Biochemist: The target is a bacterial DUF695 domain-containing protein, possibly just one domain of it: MKLPPCSPENSILEGDLELAVLQKTLDKLKVMETPVGFYVVVLLKWAEGKEWYLTTRRDRNMPKVFKDLKRMNDHLREAYPTDSFELFRNQELPPRPKSAKPAQSSKAKPARTARKTKKGGEH

The starting binder is an antibody Fv: VH: QVQLVQSGAEVKKPGASVKVSCKASGYTFTSYNINWMRQAPGQGLEWMGWIYPKDGFTTYADKFQGRVTFTLDTSISTAYMELSRLRSDDTAVYYCARLWSFGDLSGNGYWGQGTLVTVSS VL: DVVMTQSPLSLPVTLGQPASISCRSSQSLLNSELGNVLHWYLQKPGQSPQLLIYLASNRASGVPDRFSGSGSGTDFTLKISRVEAEDVGVYYCMQQFITLATFGQGTKLEIK

Structure prediction before any mutation:
Amino acid sequence: MKLPPCSPENSILEGDLELAVLQKTLDKLKVMETPVGFYVVVLLKWAEGKEWYLTTRRDRNMPKVFKDLKRMNDHLREAYPTDSFELFRNQELPPRPKSAKPAQSSKAKPARTARKTKKGGEH
Amino acid sequence: QVQLVQSGAEVKKPGASVKVSCKASGYTFTSYNINWMRQAPGQGLEWMGWIYPKDGFTTYADKFQGRVTFTLDTSISTAYMELSRLRSDDTAVYYCARLWSFGDLSGNGYWGQGTLVTVSS
Amino acid sequence: DVVMTQSPLSLPVTLGQPASISCRSSQSLLNSELGNVLHWYLQKPGQSPQLLIYLASNRASGVPDRFSGSGSGTDFTLKISRVEAEDVGVYYCMQQFITLATFGQGTKLEIK
Repeated sequence: MKLPPCSPENSILEGDLELAVLQKTLDKLKVMETPVGFYVVVLLKWAEGKEWYLTTRRDRNMPKVFKDLKRMNDHLREAYPTDSFELFRNQELPPRPKSAKPAQSSKAKPARTARKTKKGGEH
Repeated sequence: QVQLVQSGAEVKKPGASVKVSCKASGYTFTSYNINWMRQAPGQGLEWMGWIYPKDGFTTYADKFQGRVTFTLDTSISTAYMELSRLRSDDTAVYYCARLWSFGDLSGNGYWGQGTLVTVSS
Repeated sequence: DVVMTQSPLSLPVTLGQPASISCRSSQSLLNSELGNVLHWYLQKPGQSPQLLIYLASNRASGVPDRFSGSGSGTDFTLKISRVEAEDVGVYYCMQQFITLATFGQGTKLEIK
């Protein structure tokens, strides 16, 4: 009924989602349509019933928002190839945690150049 | 009120197979993974793998890959572990468990009572 | 595979004294989303294991506050501030890094 706040404890990064697809541990991928765009929620088999917001390193307290369904679908097909997803209309963005602020540092260098080849996790 | 109740002790000969059952009650069976562990006499715990009851997806520890199979009967909320080509060093107490999970922070996990499997010639 | 190494393997302790158990992993257990995916279990004589500490430092429900966990990355410690007779048993660290899990060898705590 009420959406949980988006926070680091329920956020997943793209690299970890890609790994979940590769390992076949992605259970569900849900696309949430809001007035300002689309965001992604996933369920993972090893996290039993927990919903994860797809976020970015820059702001783990806000879901990544896609403005365009076609671009989002093209991105999902390329990065997280699944056979299907569920689209939910008339949704809202989750709230931020009470005191959370977006991360302010902007980094030029990629943070994930040394990705592991088999098991999931980010160092 | 969550319970995991395992089948009784078994004695097997080398080369045989054993199938241990784990009947769950007090929760929605398909919502939580079932993990399997074993413990040889006087030895430590050893994780064998888990099964996701919603779709039957399994992960096995490398040591047991090729010899262990996890299965389900969701109509009776029961998980099974079958270990084949038994050797004397497979003698152990086998546990099923619903471990601590990210989706249920209030739970401490739940373990079955253990099933002794003895492999002797 | 992730290897979990505990020390000591045998820990005789005088009642009322502190105890400390070390656990080292062959790989970092620190996940950017989940924290340190390391748990501590106690197996009392004749019983199934029970959770003491989850995610390195969180006490499980019903666990007395004399138990505490600390550490990050590859090095973790379980401390008992004052050992009581009911604390006898074998302590295991366990990593649960996403899809796989591994137990340490166990530390048998005994009263001198």

Where do they meet?

Structural biologist: Every structure and outcome here is computed rather than measured. Numbering is sequential along each chain; binder residues are marked VH or VL, and all others are the target's.

The site centres on the loop around Lys45 to Glu48. VH Asn33 hydrogen-bonds to Glu48 and the Lys45 backbone, while VH Phe102, VL Leu34 and VL Ile98 gather around Trp46. VH Asp55 forms a salt bridge with Lys45, as VH Lys54 does with Asp27 on a nearby strand.

Biochemist: What happens in the first trial, VH p.Phe57Glu + VH p.Ser101Arg?

Structural biologist: It performs on a par with the start in silico and is not kept. In CDR-H2, VH Phe57 lies against Lys24, Thr25 and Lys45; glutamate loses Thr25 but pairs with the charge of Lys45. In CDR-H3, VH Arg101 meets Trp46, whereas serine met Glu48. The pose differs, and gains may offset losses.

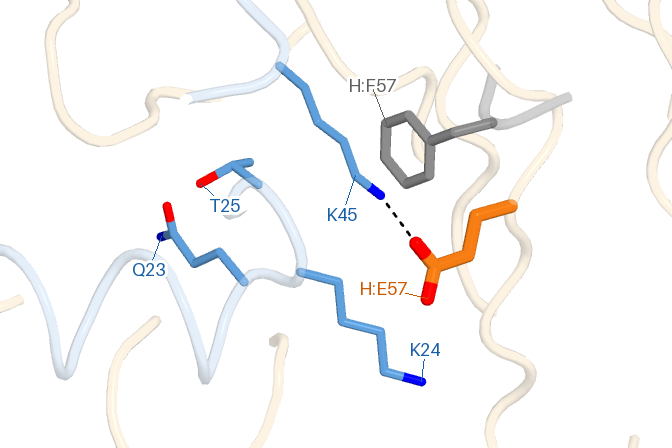
VH p.Phe57Glu near Lys24, Thr25 and Lys45, with the old side chain gray, the new one orange and target residues blue. Throughout, dashed lines are the polar contacts of just the one model drawn; the text follows the consensus of the predictions, so the two can differ.

Biochemist: And VH p.Asn33Asp + VL p.Phe97Ser?

Structural biologist: That underperforms the start in silico and is dropped. No reliable pose emerges. Aspartate in CDR-H1 would remove the hydrogen-bond donor of the VH Asn33 side chain and put a negative charge beside Glu48. VL Phe97 has no consistent target contact but might support CDR-L3, so either mutation could be responsible.

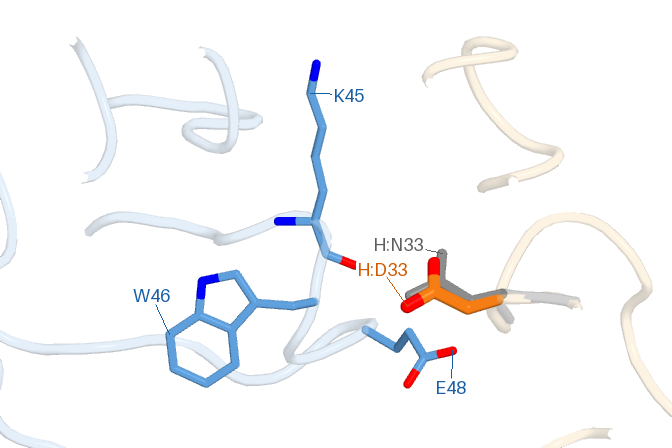
VH p.Asn33Asp, laid onto the earlier pose, with Lys45, Trp46 and Glu48.

Biochemist: What does VH p.Phe102Trp do alone?

Structural biologist: It outperforms the start in silico and becomes the best design so far. Phenylalanine in CDR-H3 rests on Trp46 and Ala47; tryptophan keeps both and also reaches Lys50. The broader ring probably covers the loop more fully, although the pose moves and VL Thr99 leaves Thr25.

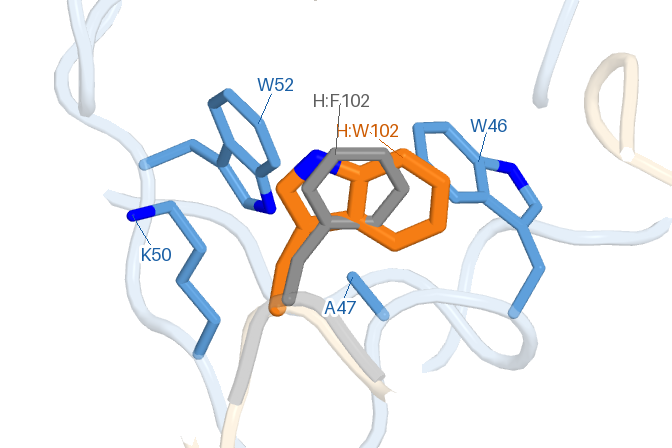
VH p.Phe102Trp among Trp46, Ala47, Lys50 and Trp52.

Biochemist: From there, how does VH p.Trp102Phe + VH p.Gly103Leu fare?

Structural biologist: It underperforms the best design so far by a wide margin in silico, so both are discarded. The model cannot place it with confidence. Restoring phenylalanine leaves leucine as the only difference from the start, which implicates it. VH Gly103 makes a main-chain hydrogen bond with the Ala47 backbone, and a branched, nonpolar side chain may sit badly against this largely polar stretch.

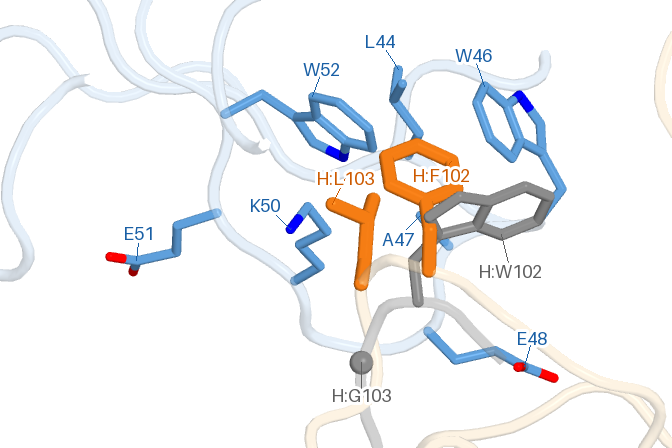
VH p.Trp102Phe + VH p.Gly103Leu, laid onto the earlier pose, with Trp46, Ala47, Glu48 and Lys50.

Biochemist: What about VH p.Gly109Ala + VL p.Leu100Thr?

Structural biologist: In silico it ties with the best design so far, which stays. These CDR-H3 and CDR-L3 positions have no stable contact with the target before or after, which may explain the tie. Elsewhere VH Trp50 settles against Trp46, without evident benefit.

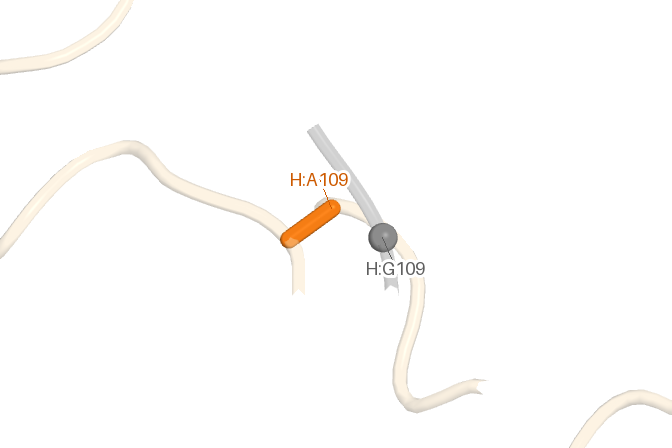
VH p.Gly109Ala, with no target residue near enough to draw.

Biochemist: How does VH p.Trp102Tyr + VL p.Glu33Ser compare?

Structural biologist: This pair outperforms the best design so far in silico, and both are carried forward. In CDR-L1, VL Glu33 holds a negative charge near Asp16, on a target helix. Serine removes that likely repulsion and hydrogen-bonds to Asp16 and the Leu13 backbone. VH Tyr102 stays on Trp46 and Ala47 but trades Lys50 for Trp52.

As the pose adjusts, VL Thr99 meets Gln23, VH Ser101 loses its packing with Glu48, and VH Lys54 moves away from the similarly charged Lys28. Charge relief is a plausible explanation, but neither mutation is tested alone.

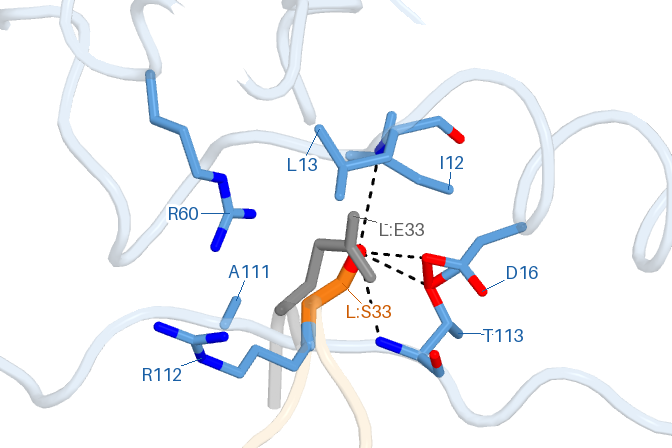
VL p.Glu33Ser, with the old binder laid onto the new pose, near Ile12, Leu13, Asp16 and Arg60.

Biochemist: What comes of VH p.Asn33Tyr + VL p.Asn31Tyr?

Structural biologist: It heavily underperforms the best design so far in silico and is set aside. There is no dependable pose to inspect. A bulky ring probably cannot reproduce the hydrogen bonds of VH Asn33 with Lys45 and Glu48. VL Asn31 only grazes Asp16, but tyrosine could crowd that patch too.

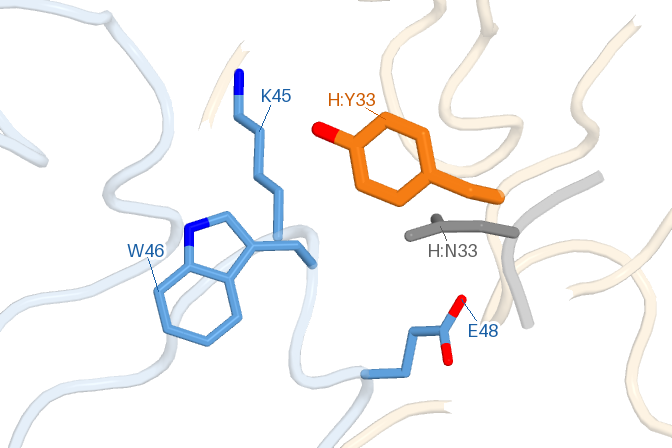
VH p.Asn33Tyr beside Lys45, Trp46 and Glu48.

Biochemist: And the single mutation VL p.Asn58Asp?

Structural biologist: It comes out level with the best design so far in silico and is not adopted. This CDR-L2 asparagine has no persistent target partner. In a shifted pose, aspartate merely brushes Ala108, suggesting a peripheral position.

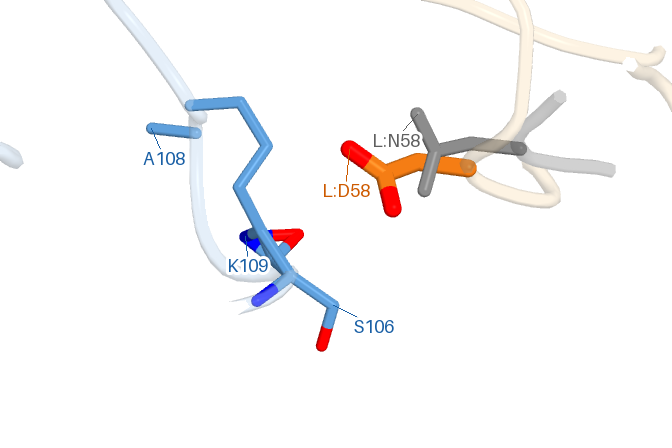
VL p.Asn58Asp with Ser106, Ala108 and Lys109.

Biochemist: What is the result for VL p.Ser33Asp + VL p.Thr99Gln?

Structural biologist: In silico it greatly underperforms the best design so far, and neither mutation is kept. Without a trustworthy pose, I can only infer why. Aspartate would put a negative charge back beside Asp16, where serine donates a hydrogen bond. The longer glutamine in CDR-L3 might also disturb the contact with Gln23.

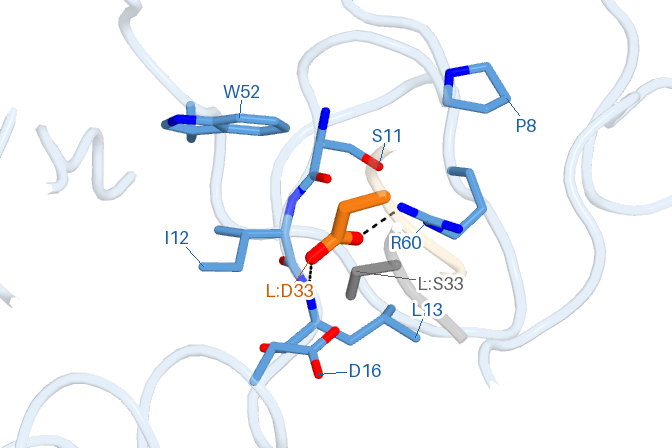
VL p.Ser33Asp near Ile12, Leu13, Asp16 and Arg60.

Biochemist: How about VH p.Ser31Asp + VL p.Ile98Val?

Structural biologist: It roughly matches the best design so far in silico, so nothing changes. VH residue 31 skims Glu48 either way. Valine in CDR-L3 still reaches Trp46, so a slightly smaller aliphatic group appears tolerated. The pose moves, and the salt bridge between VH Lys54 and Asp27 is lost without a clear net cost.

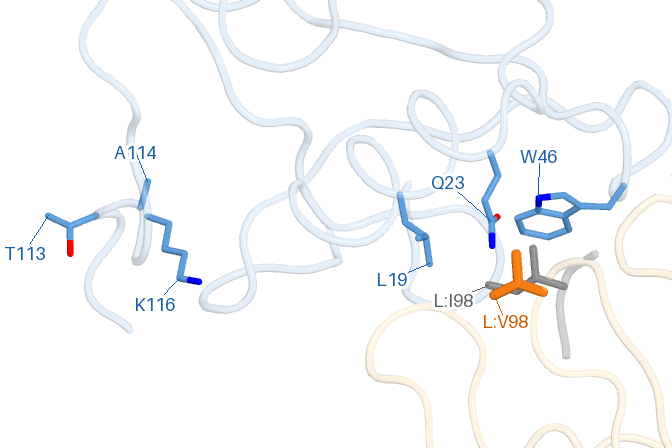
VL p.Ile98Val with Leu19, Gln23 and Trp46.

Biochemist: Where does VL p.Ser33Thr + VL p.Thr99Val land?

Structural biologist: About even with the best design so far in silico, and it is not carried forward. With some movement of the pose, VL Thr33 keeps the hydrogen bond to Asp16, loses the one to Leu13, and leans on Ile12 and Trp52. A small, neutral hydroxyl side chain seems to suit this spot. VL Val99 touches Gln23 as threonine does, suggesting that shape matters more there than the hydroxyl.

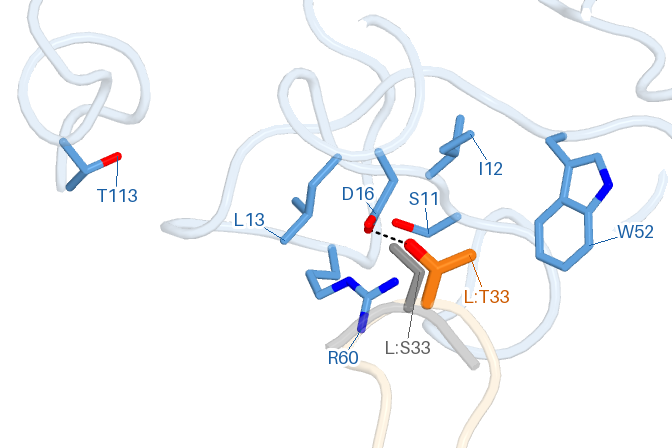
VL p.Ser33Thr among Ile12, Leu13, Asp16 and Trp52.

Biochemist: What does VH p.Thr58His + VL p.Leu30Tyr give?

Structural biologist: No appreciable change in silico, so the best design so far stands. Neither position engages the target steadily with either side chain. The binder repositions, with VL Ser33 gaining a hydrogen bond to the Ser11 backbone and VL Thr99 losing Gln23.

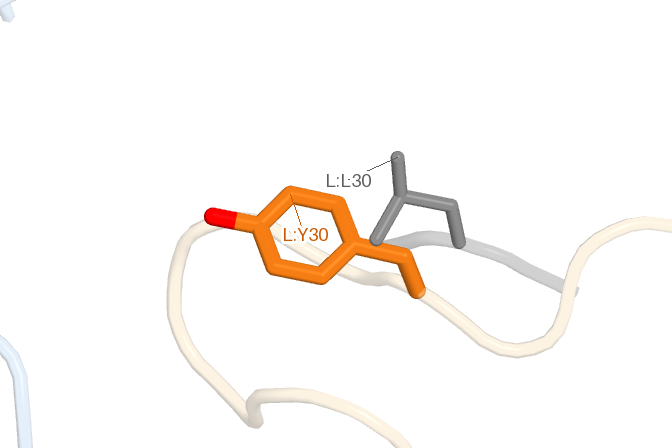
VL p.Leu30Tyr, with no target residue close enough to show.

Biochemist: And VH p.Tyr52Arg + VL p.Ile98Trp?

Structural biologist: That variant underperforms the best design so far severely in silico and is dropped. Its placement is uncertain. VH Tyr52 hydrogen-bonds to Asp27 and lies against Lys45; arginine would remove the ring and bring a positive charge near that lysine. Tryptophan may also be too large for the place VL Ile98 occupies beside Trp46. The trial cannot separate these effects.

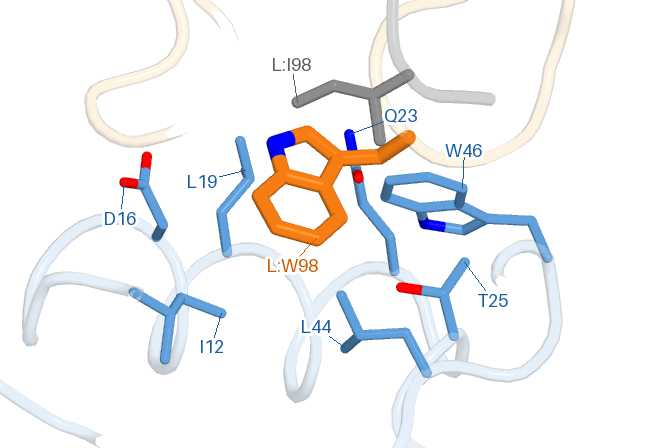
VL p.Ile98Trp near Leu19, Gln23, Thr25 and Trp46.

Biochemist: What happens with VH p.Gly103Arg + VL p.Leu100Thr?

Structural biologist: It outperforms the best design so far in silico, and both mutations are kept. Glycine's backbone bond with Ala47 gives way to a hydrogen bond from VH Arg103 to the Glu48 backbone, plus packing along Glu48 and Lys50. In the adjusted pose, VH Tyr52 reaches Glu48 and the VH Tyr102 backbone hydrogen-bonds to Lys50. VL Thr100 loses leucine's glancing contact with the target's Gly120 and Gly121.

Arginine's flexible stem and polar tip may suit this loop in a way leucine does not. VL p.Leu100Thr also appears in an earlier tie, which hints that arginine matters more, but no variant isolates it.

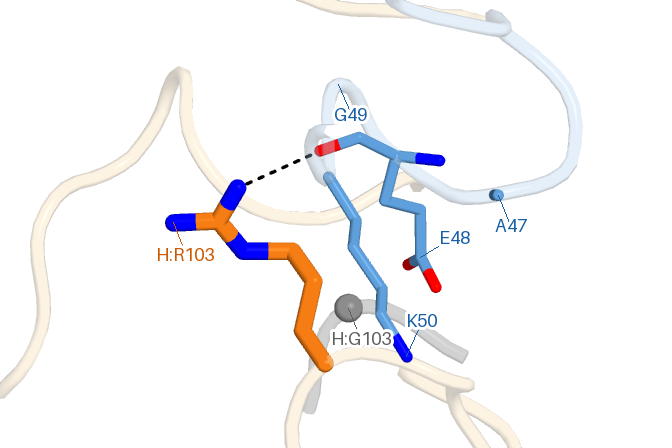
VH p.Gly103Arg beside Ala47, Glu48, Gly49 and Lys50.

Biochemist: Which design is best overall?

Structural biologist: That one, which far outperforms the start in silico. It carries VH p.Phe102Tyr + VH p.Gly103Arg + VL p.Glu33Ser + VL p.Leu100Thr, and its interface is predicted with confidence.

Its sequence is: VH: QVQLVQSGAEVKKPGASVKVSCKASGYTFTSYNINWMRQAPGQGLEWMGWIYPKDGFTTYADKFQGRVTFTLDTSISTAYMELSRLRSDDTAVYYCARLWSYRDLSGNGYWGQGTLVTVSS VL: DVVMTQSPLSLPVTLGQPASISCRSSQSLLNSSLGNVLHWYLQKPGQSPQLLIYLASNRASGVPDRFSGSGSGTDFTLKISRVEAEDVGVYYCMQQFITTATFGQGTKLEIK

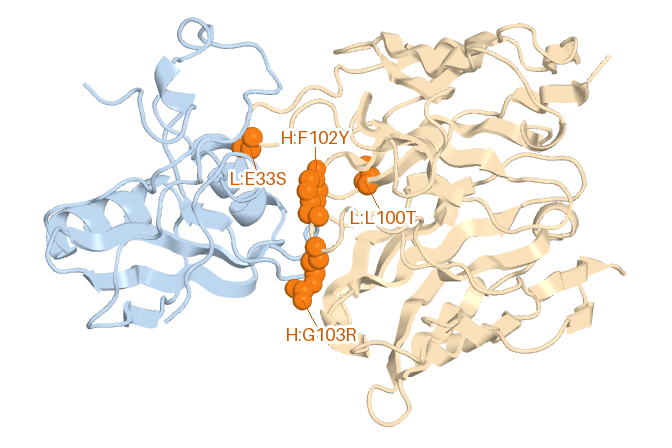
The whole final complex, with the target pale blue, the binder pale orange and side chains that differ from the start as orange spheres.

Biochemist: So what does this target want from a binder?

Structural biologist: The predictions favor aromatic and aliphatic cover for Trp46 and Trp52: tyrosine or tryptophan at VH 102, leucine at VL 34, and isoleucine or valine at VL 98. Along the loop they favor polar partners, with asparagine at VH 33 and probably arginine at VH 103. VH Tyr52 and VH Asp55 hold Lys45, with the tyrosine also bonding to Asp27. Facing Asp16, they favor serine or threonine at VL 33.

They argue against acidic residues at VL 33 or VH 33, leucine at VH 103, arginine at VH 52, and large rings at VH 33, VL 31 or VL 98. Most of those warnings come from paired mutations, so each is tentative as a guide to predicted binding.